Fitting an antibody Fv to a Cyclophyllidea CS domain

A protein surface rich in charged and polar side chains is comfortable in water, and a binder has to repay the cost of stripping that water away. That was the problem posed by this site on a CS domain from Cyclophyllidea, where strands and loops mixed acidic, basic and nonpolar residues.

Target sequence: MASSSSSYTPPYAFISTENDIEYTIQIPDLKIVKKLFGPNLSDNGKIDCEIMETGFKFNFIGSKDLTGKNYTLFVSNFPSKINPCKSSWKPRNGAVDVRLRVSDNPKEVEAKLREERLIEEPEPTE

Starting Fv: VH: QVQLQESGAELVRPGASVKLSCKASGYILDSDDVNWVKQRPGQGLEWIGNIDVEEPYINYNQKFKDKATLTVDKSSNTAYIQLSSPTSEDSAVYYCTREFNHIKYWGQGTTLTVSA VL: DIQLTQSPALMSASPGEKVTMTCSASSSYVIMYWYQQKPRSSPKPWIYLVSKKSSGVPARFSGSGSGTSYSLTISSMEAEDAATYYCQQELGRRWTFGGGTKLELK

In silico complex, binder last:
Amino acid sequence: MASSSSSYTPPYAFISTENDIEYTIQIPDLKIVKKLFGPNLSDNGKIDCEIMETGFKFNFIGSKDLTGKNYTLFVSNFPSKINPCKSSWKPRNGAVDVRLRVSDNPKEVEAKLREERLIEEPEPTE
Amino acid sequence: QVQLQESGAELVRPGASVKLSCKASGYILDSDDVNWVKQRPGQGLEWIGNIDVEEPYINYNQKFKDKATLTVDKSSNTAYIQLSSPTSEDSAVYYCTREFNHIKYWGQGTTLTVSA
Amino acid sequence: DIQLTQSPALMSASPGEKVTMTCSASSSYVIMYWYQQKPRSSPKPWIYLVSKKSSGVPARFSGSGSGTSYSLTISSMEAEDAATYYCQQELGRRWTFGGGTKLELK
Repeated sequence: MASSSSSYTPPYAFISTENDIEYTIQIPDLKIVKKLFGPNLSDNGKIDCEIMETGFKFNFIGSKDLTGKNYTLFVSNFPSKINPCKSSWKPRNGAVDVRLRVSDNPKEVEAKLREERLIEEPEPTE
Repeated sequence: QVQLQESGAELVRPGASVKLSCKASGYILDSDDVNWVKQRPGQGLEWIGNIDVEEPYINYNQKFKDKATLTVDKSSNTAYIQLSSPTSEDSAVYYCTREFNHIKYWGQGTTLTVSA
Repeated sequence: DIQLTQSPALMSASPGEKVTMTCSASSSYVIMYWYQQKPRSSPKPWIYLVSKKSSGVPARFSGSGSGTSYSLTISSMEAEDAATYYCQQELGRRWTFGGGTKLELK
């Protein structure tokens, strides 16, 4: 179990909505299986997402055609208190959306996040 | 496999509310979102919003929040867009979309004409 | 909200010419799609997930890009490629379209 750490940071972005901050995490070629009952499942990997008052931790371990494609995104020191019980995540083809219910004005939280991201530039994909 | 049957062309008077429909069939969709798009003659594409057919979740483009209302009737597998107080600026083609296997399929579009 | 800026708004190309059009996003790491639209027709899915071609799209088309910069390339222009091309992003299950690039046959 010790070496489950992701080797890559996934491409991701975020926006504010009326009550939430929503992250979109790109997992290229992620495929879901539509079930008659229960939630949709990832066909080609395992998704774990833990939402906390201070941020969230996302992990993806690829399988099948995504074997070796592992991703981690750890968002900490989030600039607003998150309500985990009103937050959620949902996979779709090619992405995972993480919806964070925030205690402050979402537009102001988004502005703070974008200011922080200018300081912490994401890794170039080239 | 994805078939989108949209309501036919509409001609309405200013102020008369109008409701356009989009029915999906051939049902093996892997996305719950129905997206609506407006295009005025000779102009670009504008996203109006979307509605999740399985969860009570709706997103609107802020420009259309006071103009459009999105609903779904699950019993008939039909999505709707209602336009309040139409003006000539609402004359356009309205498209609905659904996704299967990463491809966003578009209906043929419904032409709405608002008379002067 | 995410803004997409397409360039150029209008361009011409002769048969056989290489065509490149661009779409710039106001935020990094959007999920990029491209559509082809001809007069009196609905937009047709053309490129999805940045670089993957929809069914029936000719091999001469390719999509590329990352971060804030994306492009659609036609390696050798053909008459049937004259159309308007739109880029579209899908972040937070919300869509934005670029303004379009109208490609005319010279």

None of these binders was ever made or assayed, so all structures and effects on binding are predictions. HC and LC denote the binder's heavy and light chains, numbered sequentially rather than by an antibody scheme. Each mutant was built on and compared with the template, meaning the best design up to that point.

Mutant 1. HC aspartate 32 to isoleucine, HC tyrosine 57 to histidine, LC serine 27 to threonine and LC arginine 93 to proline were together predicted to impair binding severely. In the template, HC Asp32 formed salt bridges with target Lys34 and Lys90, HC Tyr57 lay against target Arg99, and LC Ser27 grazed target Ala13 and Arg114. LC Arg93 rested on target Asp97, near the like charge of target Lys90. The mutant could not be placed reliably. Lost charge pairing or a proline-constrained CDR-L3 might have been responsible.

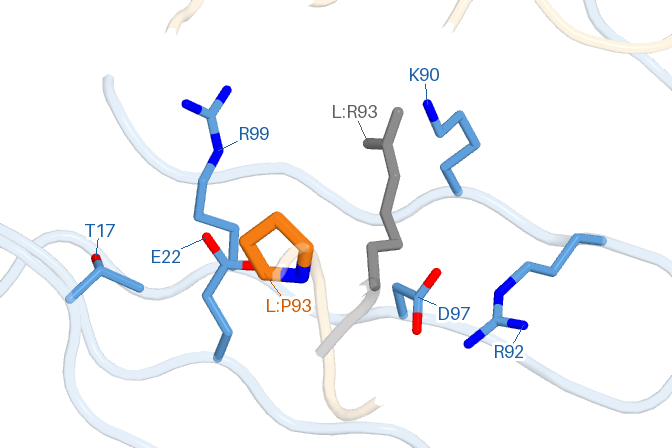
LC arginine 93 to proline near target Lys90, Arg92 and Asp97, with the old side chain gray, the new one orange and target residues blue. In every panel, a dashed line is a polar contact in that particular model; the discussion ignores those that don't recur across predictions.

Mutant 2. LC arginine 94 to lysine was computed to be strongly unfavorable. This CDR-L3 arginine had leaned on target Ile15, and no dependable binding mode emerged with lysine. Since the charge was preserved, arginine's reach or flat guanidinium group probably mattered in this template.

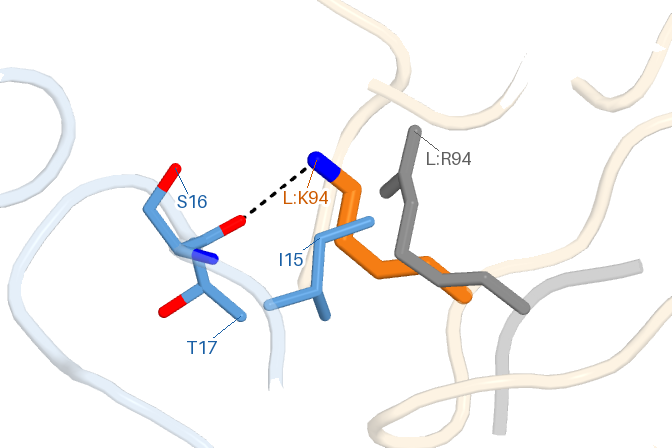
LC arginine 94 to lysine, beside target Ile15, Ser16 and Thr17.

Mutant 3. Combining HC tyrosine 57 to methionine, HC glutamate 99 to aspartate, HC asparagine 101 to glycine and LC serine 27 to glycine gave a design that ranked far lower. HC Glu99 and Asn101 in CDR-H3 had only brushed target Asn93, and LC Ser27 was similarly peripheral. Removing the HC Tyr57 ring from target Arg99 was a plausible cause, as was added flexibility from the glycines, but the modelled complex was too uncertain to tell.

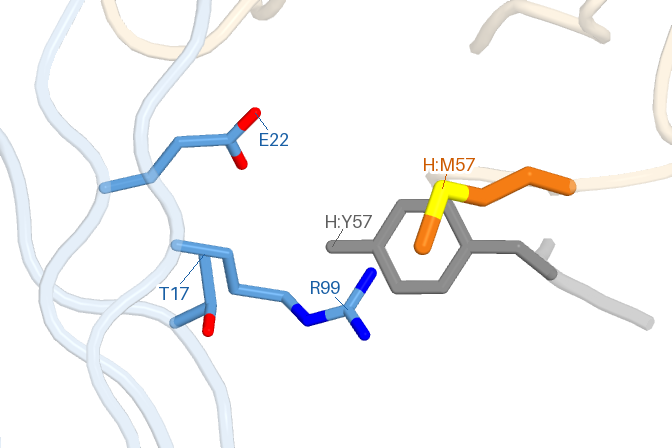
HC tyrosine 57 to methionine, with target Thr17, Glu22 and Arg99.

Mutant 4. For HC aspartate 32 to glutamine, HC asparagine 101 to proline and LC arginine 93 to threonine, the predicted effect was sharply negative. The replacements removed the charge facing target Lys34 and Lys90, restricted the backbone near target Asn93, and shortened the side chain that had reached target Asp97. No convincing pose remained, and their contributions could not be separated.

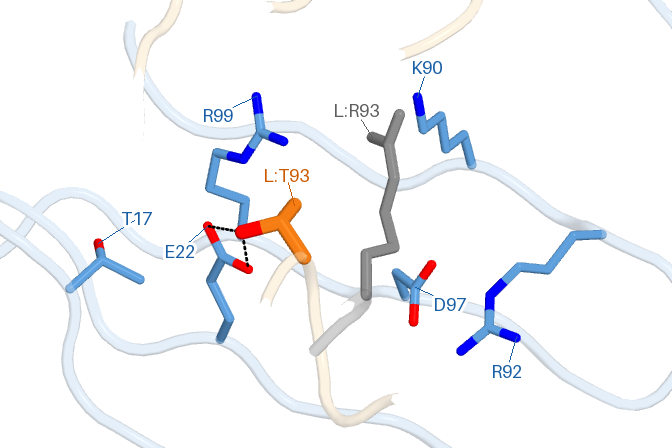
LC arginine 93 to threonine, near target Lys90, Arg92 and Asp97.

Mutant 5. HC leucine 29 to threonine, HC tyrosine 57 to glutamine and LC serine 28 to phenylalanine were predicted to be highly damaging as a set. HC Leu29 had made glancing contact with target Lys34, as had LC Ser28 with target Tyr12 and Ala13. The binder's placement became uncertain, perhaps because the ring against target Arg99 was gone or because CDR-L1 could not accommodate the added bulk.

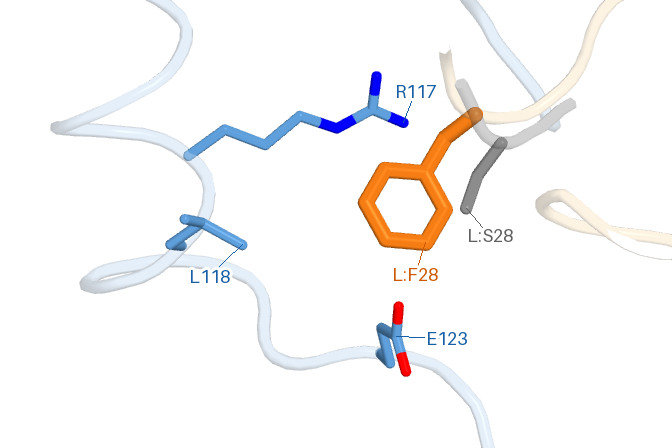
LC serine 28 to phenylalanine, with target Arg117, Leu118 and Glu123.

Mutant 6. HC glutamate 54 to aspartate ranked lower. This shortened a CDR-H2 side chain while keeping its charge. Neither residue touched the target consistently, so the contacts did not explain the result.

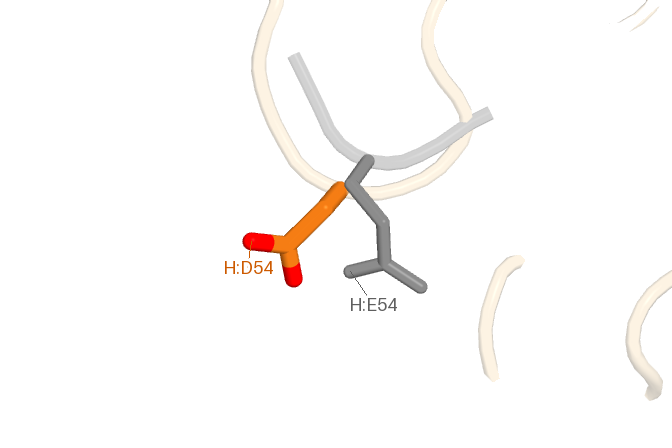
HC glutamate 54 to aspartate, with no target residue near enough to draw.

Mutant 7. HC tyrosine 57 to lysine was predicted to impair binding greatly. An aromatic ring in CDR-H2, well suited to lying against target Arg99, gave way to a flexible cation, and no reliable pose was found. Repulsion may have contributed, although loss of tyrosine was the feature shared with the histidine, methionine and glutamine mutants. Only this mutant isolated the position.

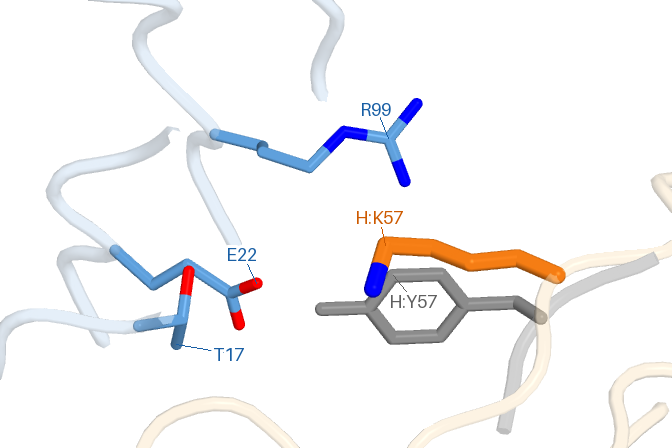
HC tyrosine 57 to lysine, near target Thr17, Glu22 and Arg99.

Mutant 8. LC tyrosine 29 to isoleucine was computed to be favorable. The CDR-L1 tyrosine had rested on target Pro11 and made a backbone hydrogen bond to target Gln26, whereas isoleucine merely skimmed target Ala13. However, neighboring LC Val30 gained packing against target Pro11 and Tyr12, and HC Asp32 against target Lys90. The smaller residue apparently let the binder settle differently. This mutant became the template.

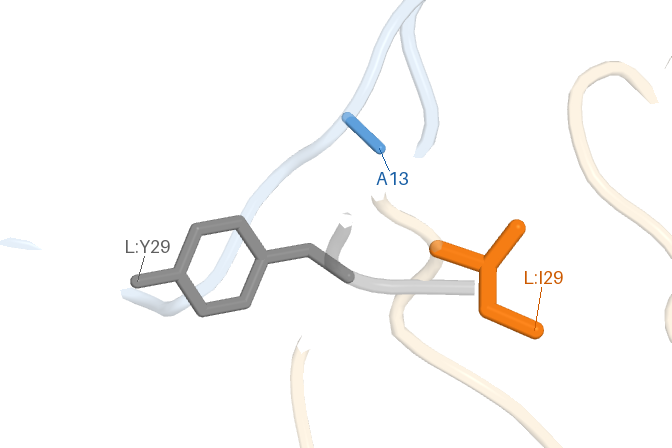
LC tyrosine 29 to isoleucine near target Ala13, with the old binder overlaid on the new pose.

Mutant 9. HC leucine 29 to phenylalanine, LC glycine 92 to phenylalanine and LC arginine 94 to lysine were jointly predicted to improve binding. LC Phe92 kept glycine's backbone hydrogen bond to target Thr24 and added packing across target Glu22, Asp97, Val98 and Arg99; even charged residues offer carbon surfaces to a ring. LC Lys94 formed a salt bridge with target Glu22, where the template's arginine had only grazed target Thr17. HC Phe29, like leucine, scarcely reached target Lys34.

Elsewhere, HC Asp30 gained packing on target Asn93, LC Val30 on target Ala13, and LC Arg93 on target Arg92. HC Asp32 lost its hold on target Lys90, and HC Tyr57 lost a hydrogen bond to target Glu22. The CDR-L3 pair seemed the likeliest source of the gain, though neither was isolated here, and the contrast with mutant 2 suggested that lysine's value depended on its surroundings. All three replacements were carried forward.

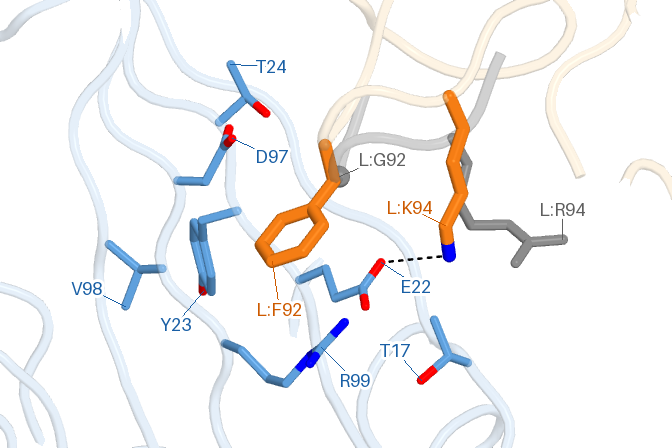
LC glycine 92 to phenylalanine and arginine 94 to lysine, with target Glu22, Thr24, Asp97, Val98 and Arg99.

Mutant 10. The predicted effect of LC leucine 91 to isoleucine was negative. Leucine had contacted target Ala13, Ile15 and Thr24, and isoleucine kept Ala13 and Ile15 but lost Thr24. Branching closer to the backbone presumably fitted this strand surface less well, despite similar size and hydrophobicity.

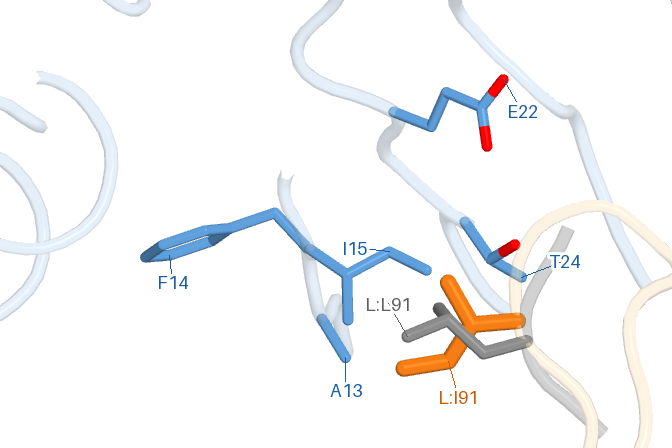
LC leucine 91 to isoleucine, beside target Ala13, Ile15 and Thr24.

Mutant 11. With LC lysine 94 to tyrosine, the design ranked much lower. Tyrosine lay against target Thr17 and gave up the salt bridge to target Glu22. New packing appeared between LC Val30 and target Thr24, LC Glu90 and target Arg92, and LC Leu91 and target Phe14, but it apparently could not make up for the missing charge pair.

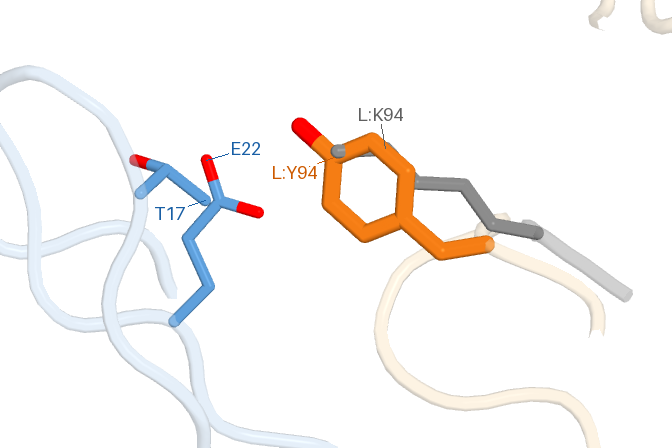
LC lysine 94 to tyrosine, with target Thr17 and Glu22.

Mutant 12. HC aspartate 30 to proline, LC leucine 91 to alanine and LC lysine 94 to arginine were computed to be very unfavorable together. HC Asp30 had hydrogen-bonded to target Asn93, LC Leu91 had covered target Ala13, Ile15 and Thr24, and LC Lys94 had paired with target Glu22. No trustworthy complex resulted. Given mutant 10, truncating the leucine was a reasonable suspect, but the other replacements could also have contributed.

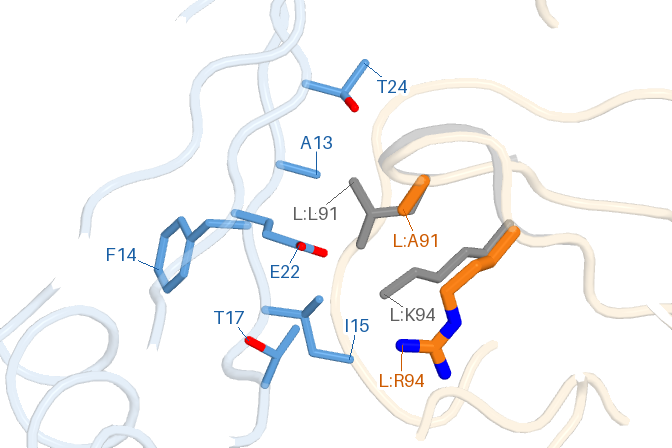
LC leucine 91 to alanine and lysine 94 to arginine, overlaid on the earlier design's pose near target Ala13, Ile15, Glu22 and Thr24.

Mutant 13. LC phenylalanine 92 to methionine was predicted to be severely damaging. Methionine still touched target Glu22, Asp97, Val98 and Arg99 and kept the backbone bond to target Thr24, while LC Glu90 gained packing on target Arg92. The contacts alone therefore did not account for the drop. A flat, rigid ring may have covered this patch better than a flexible chain could.

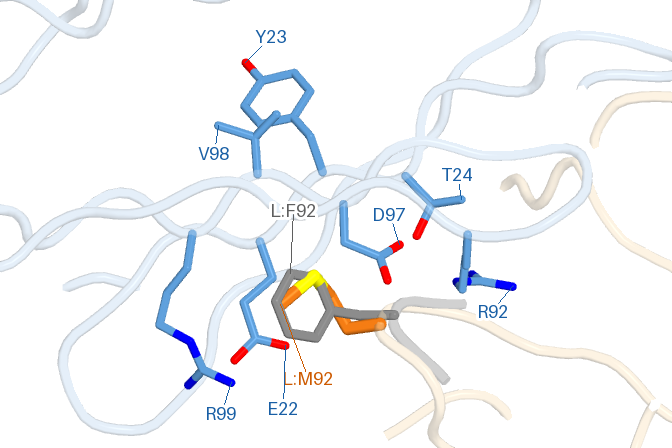
LC phenylalanine 92 to methionine, among target Glu22, Thr24, Asp97, Val98 and Arg99.

Mutant 14. The combination of HC phenylalanine 29 to glutamate, HC aspartate 30 to alanine, LC isoleucine 31 to leucine and LC lysine 52 to asparagine was predicted to be advantageous. LC Leu31 kept isoleucine's contact with target Gln26 and also reached target Thr24, while LC Leu91 gained target Phe14. HC Glu29 brushed target Lys31 instead of Lys34, and HC Ala30 gave up the hydrogen bond and packing with target Asn93, only grazing target Lys34. LC Asn52 in CDR-L2 lost lysine's salt bridge to target Asp29 and found no steady partner.

In addition, LC Val30 lost its packing and backbone bond to target Gln26, and LC Lys94 came near the like charge of target Arg99. Better nonpolar fit may have outweighed these costs, but no single replacement could be credited. All four were kept.

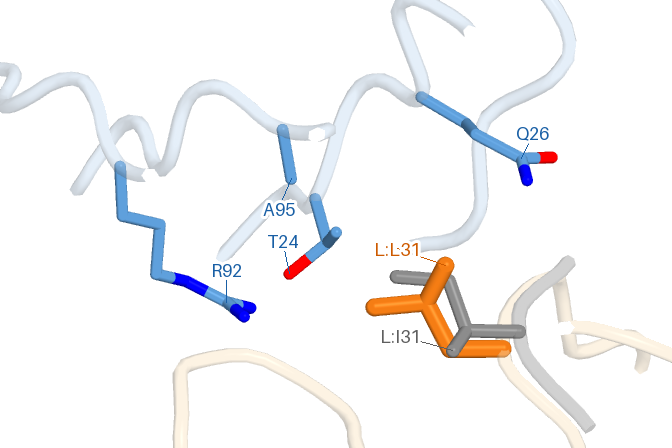
LC isoleucine 31 to leucine, with target Thr24, Gln26, Arg92 and Ala95.

Mutant 14 was the best design overall. It ranked far higher than the start, with a confidently predicted interface, and carried the new residues HC Glu29 and Ala30 and LC Ile29, Leu31, Asn52, Phe92 and Lys94.

Final Fv: VH: QVQLQESGAELVRPGASVKLSCKASGYIEASDDVNWVKQRPGQGLEWIGNIDVEEPYINYNQKFKDKATLTVDKSSNTAYIQLSSPTSEDSAVYYCTREFNHIKYWGQGTTLTVSA VL: DIQLTQSPALMSASPGEKVTMTCSASSSIVLMYWYQQKPRSSPKPWIYLVSNKSSGVPARFSGSGSGTSYSLTISSMEAEDAATYYCQQELFRKWTFGGGTKLELK

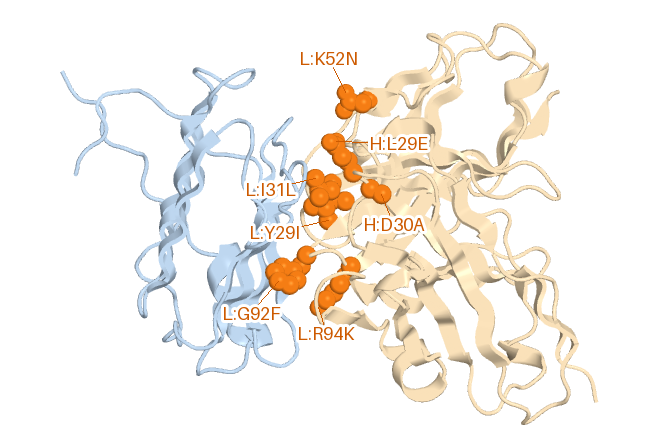
The whole final complex, with the target pale blue, the binder pale orange and side chains that differ from the start as orange spheres.

The predictions favored an interface carried mainly by the light chain. In CDR-L3, that meant leucine at LC 91 over target Ala13, Phe14, Ile15 and Thr24, an aromatic ring at LC 92 against target Glu22 and Asp97 through Arg99, and, alongside that ring, lysine at LC 94 paired with target Glu22. In CDR-L1, aliphatic residues at LC 29 to 31 suited the site, with LC Val30 covering target Pro11 through Ala13. Acidic residues met the surrounding positive charges: HC Asp32 with target Lys34, HC Glu55 with target Lys90, and LC Glu90 with target Arg92.

The predictions disfavored isoleucine at LC 91, methionine at LC 92 and tyrosine at LC 94. They also argued for keeping HC Glu54 and Tyr57, although both were varied only in the starting design and neither was a main contact at the end. Chemical similarity was a poor guarantee, since even conservative replacements were computed to be unfavorable.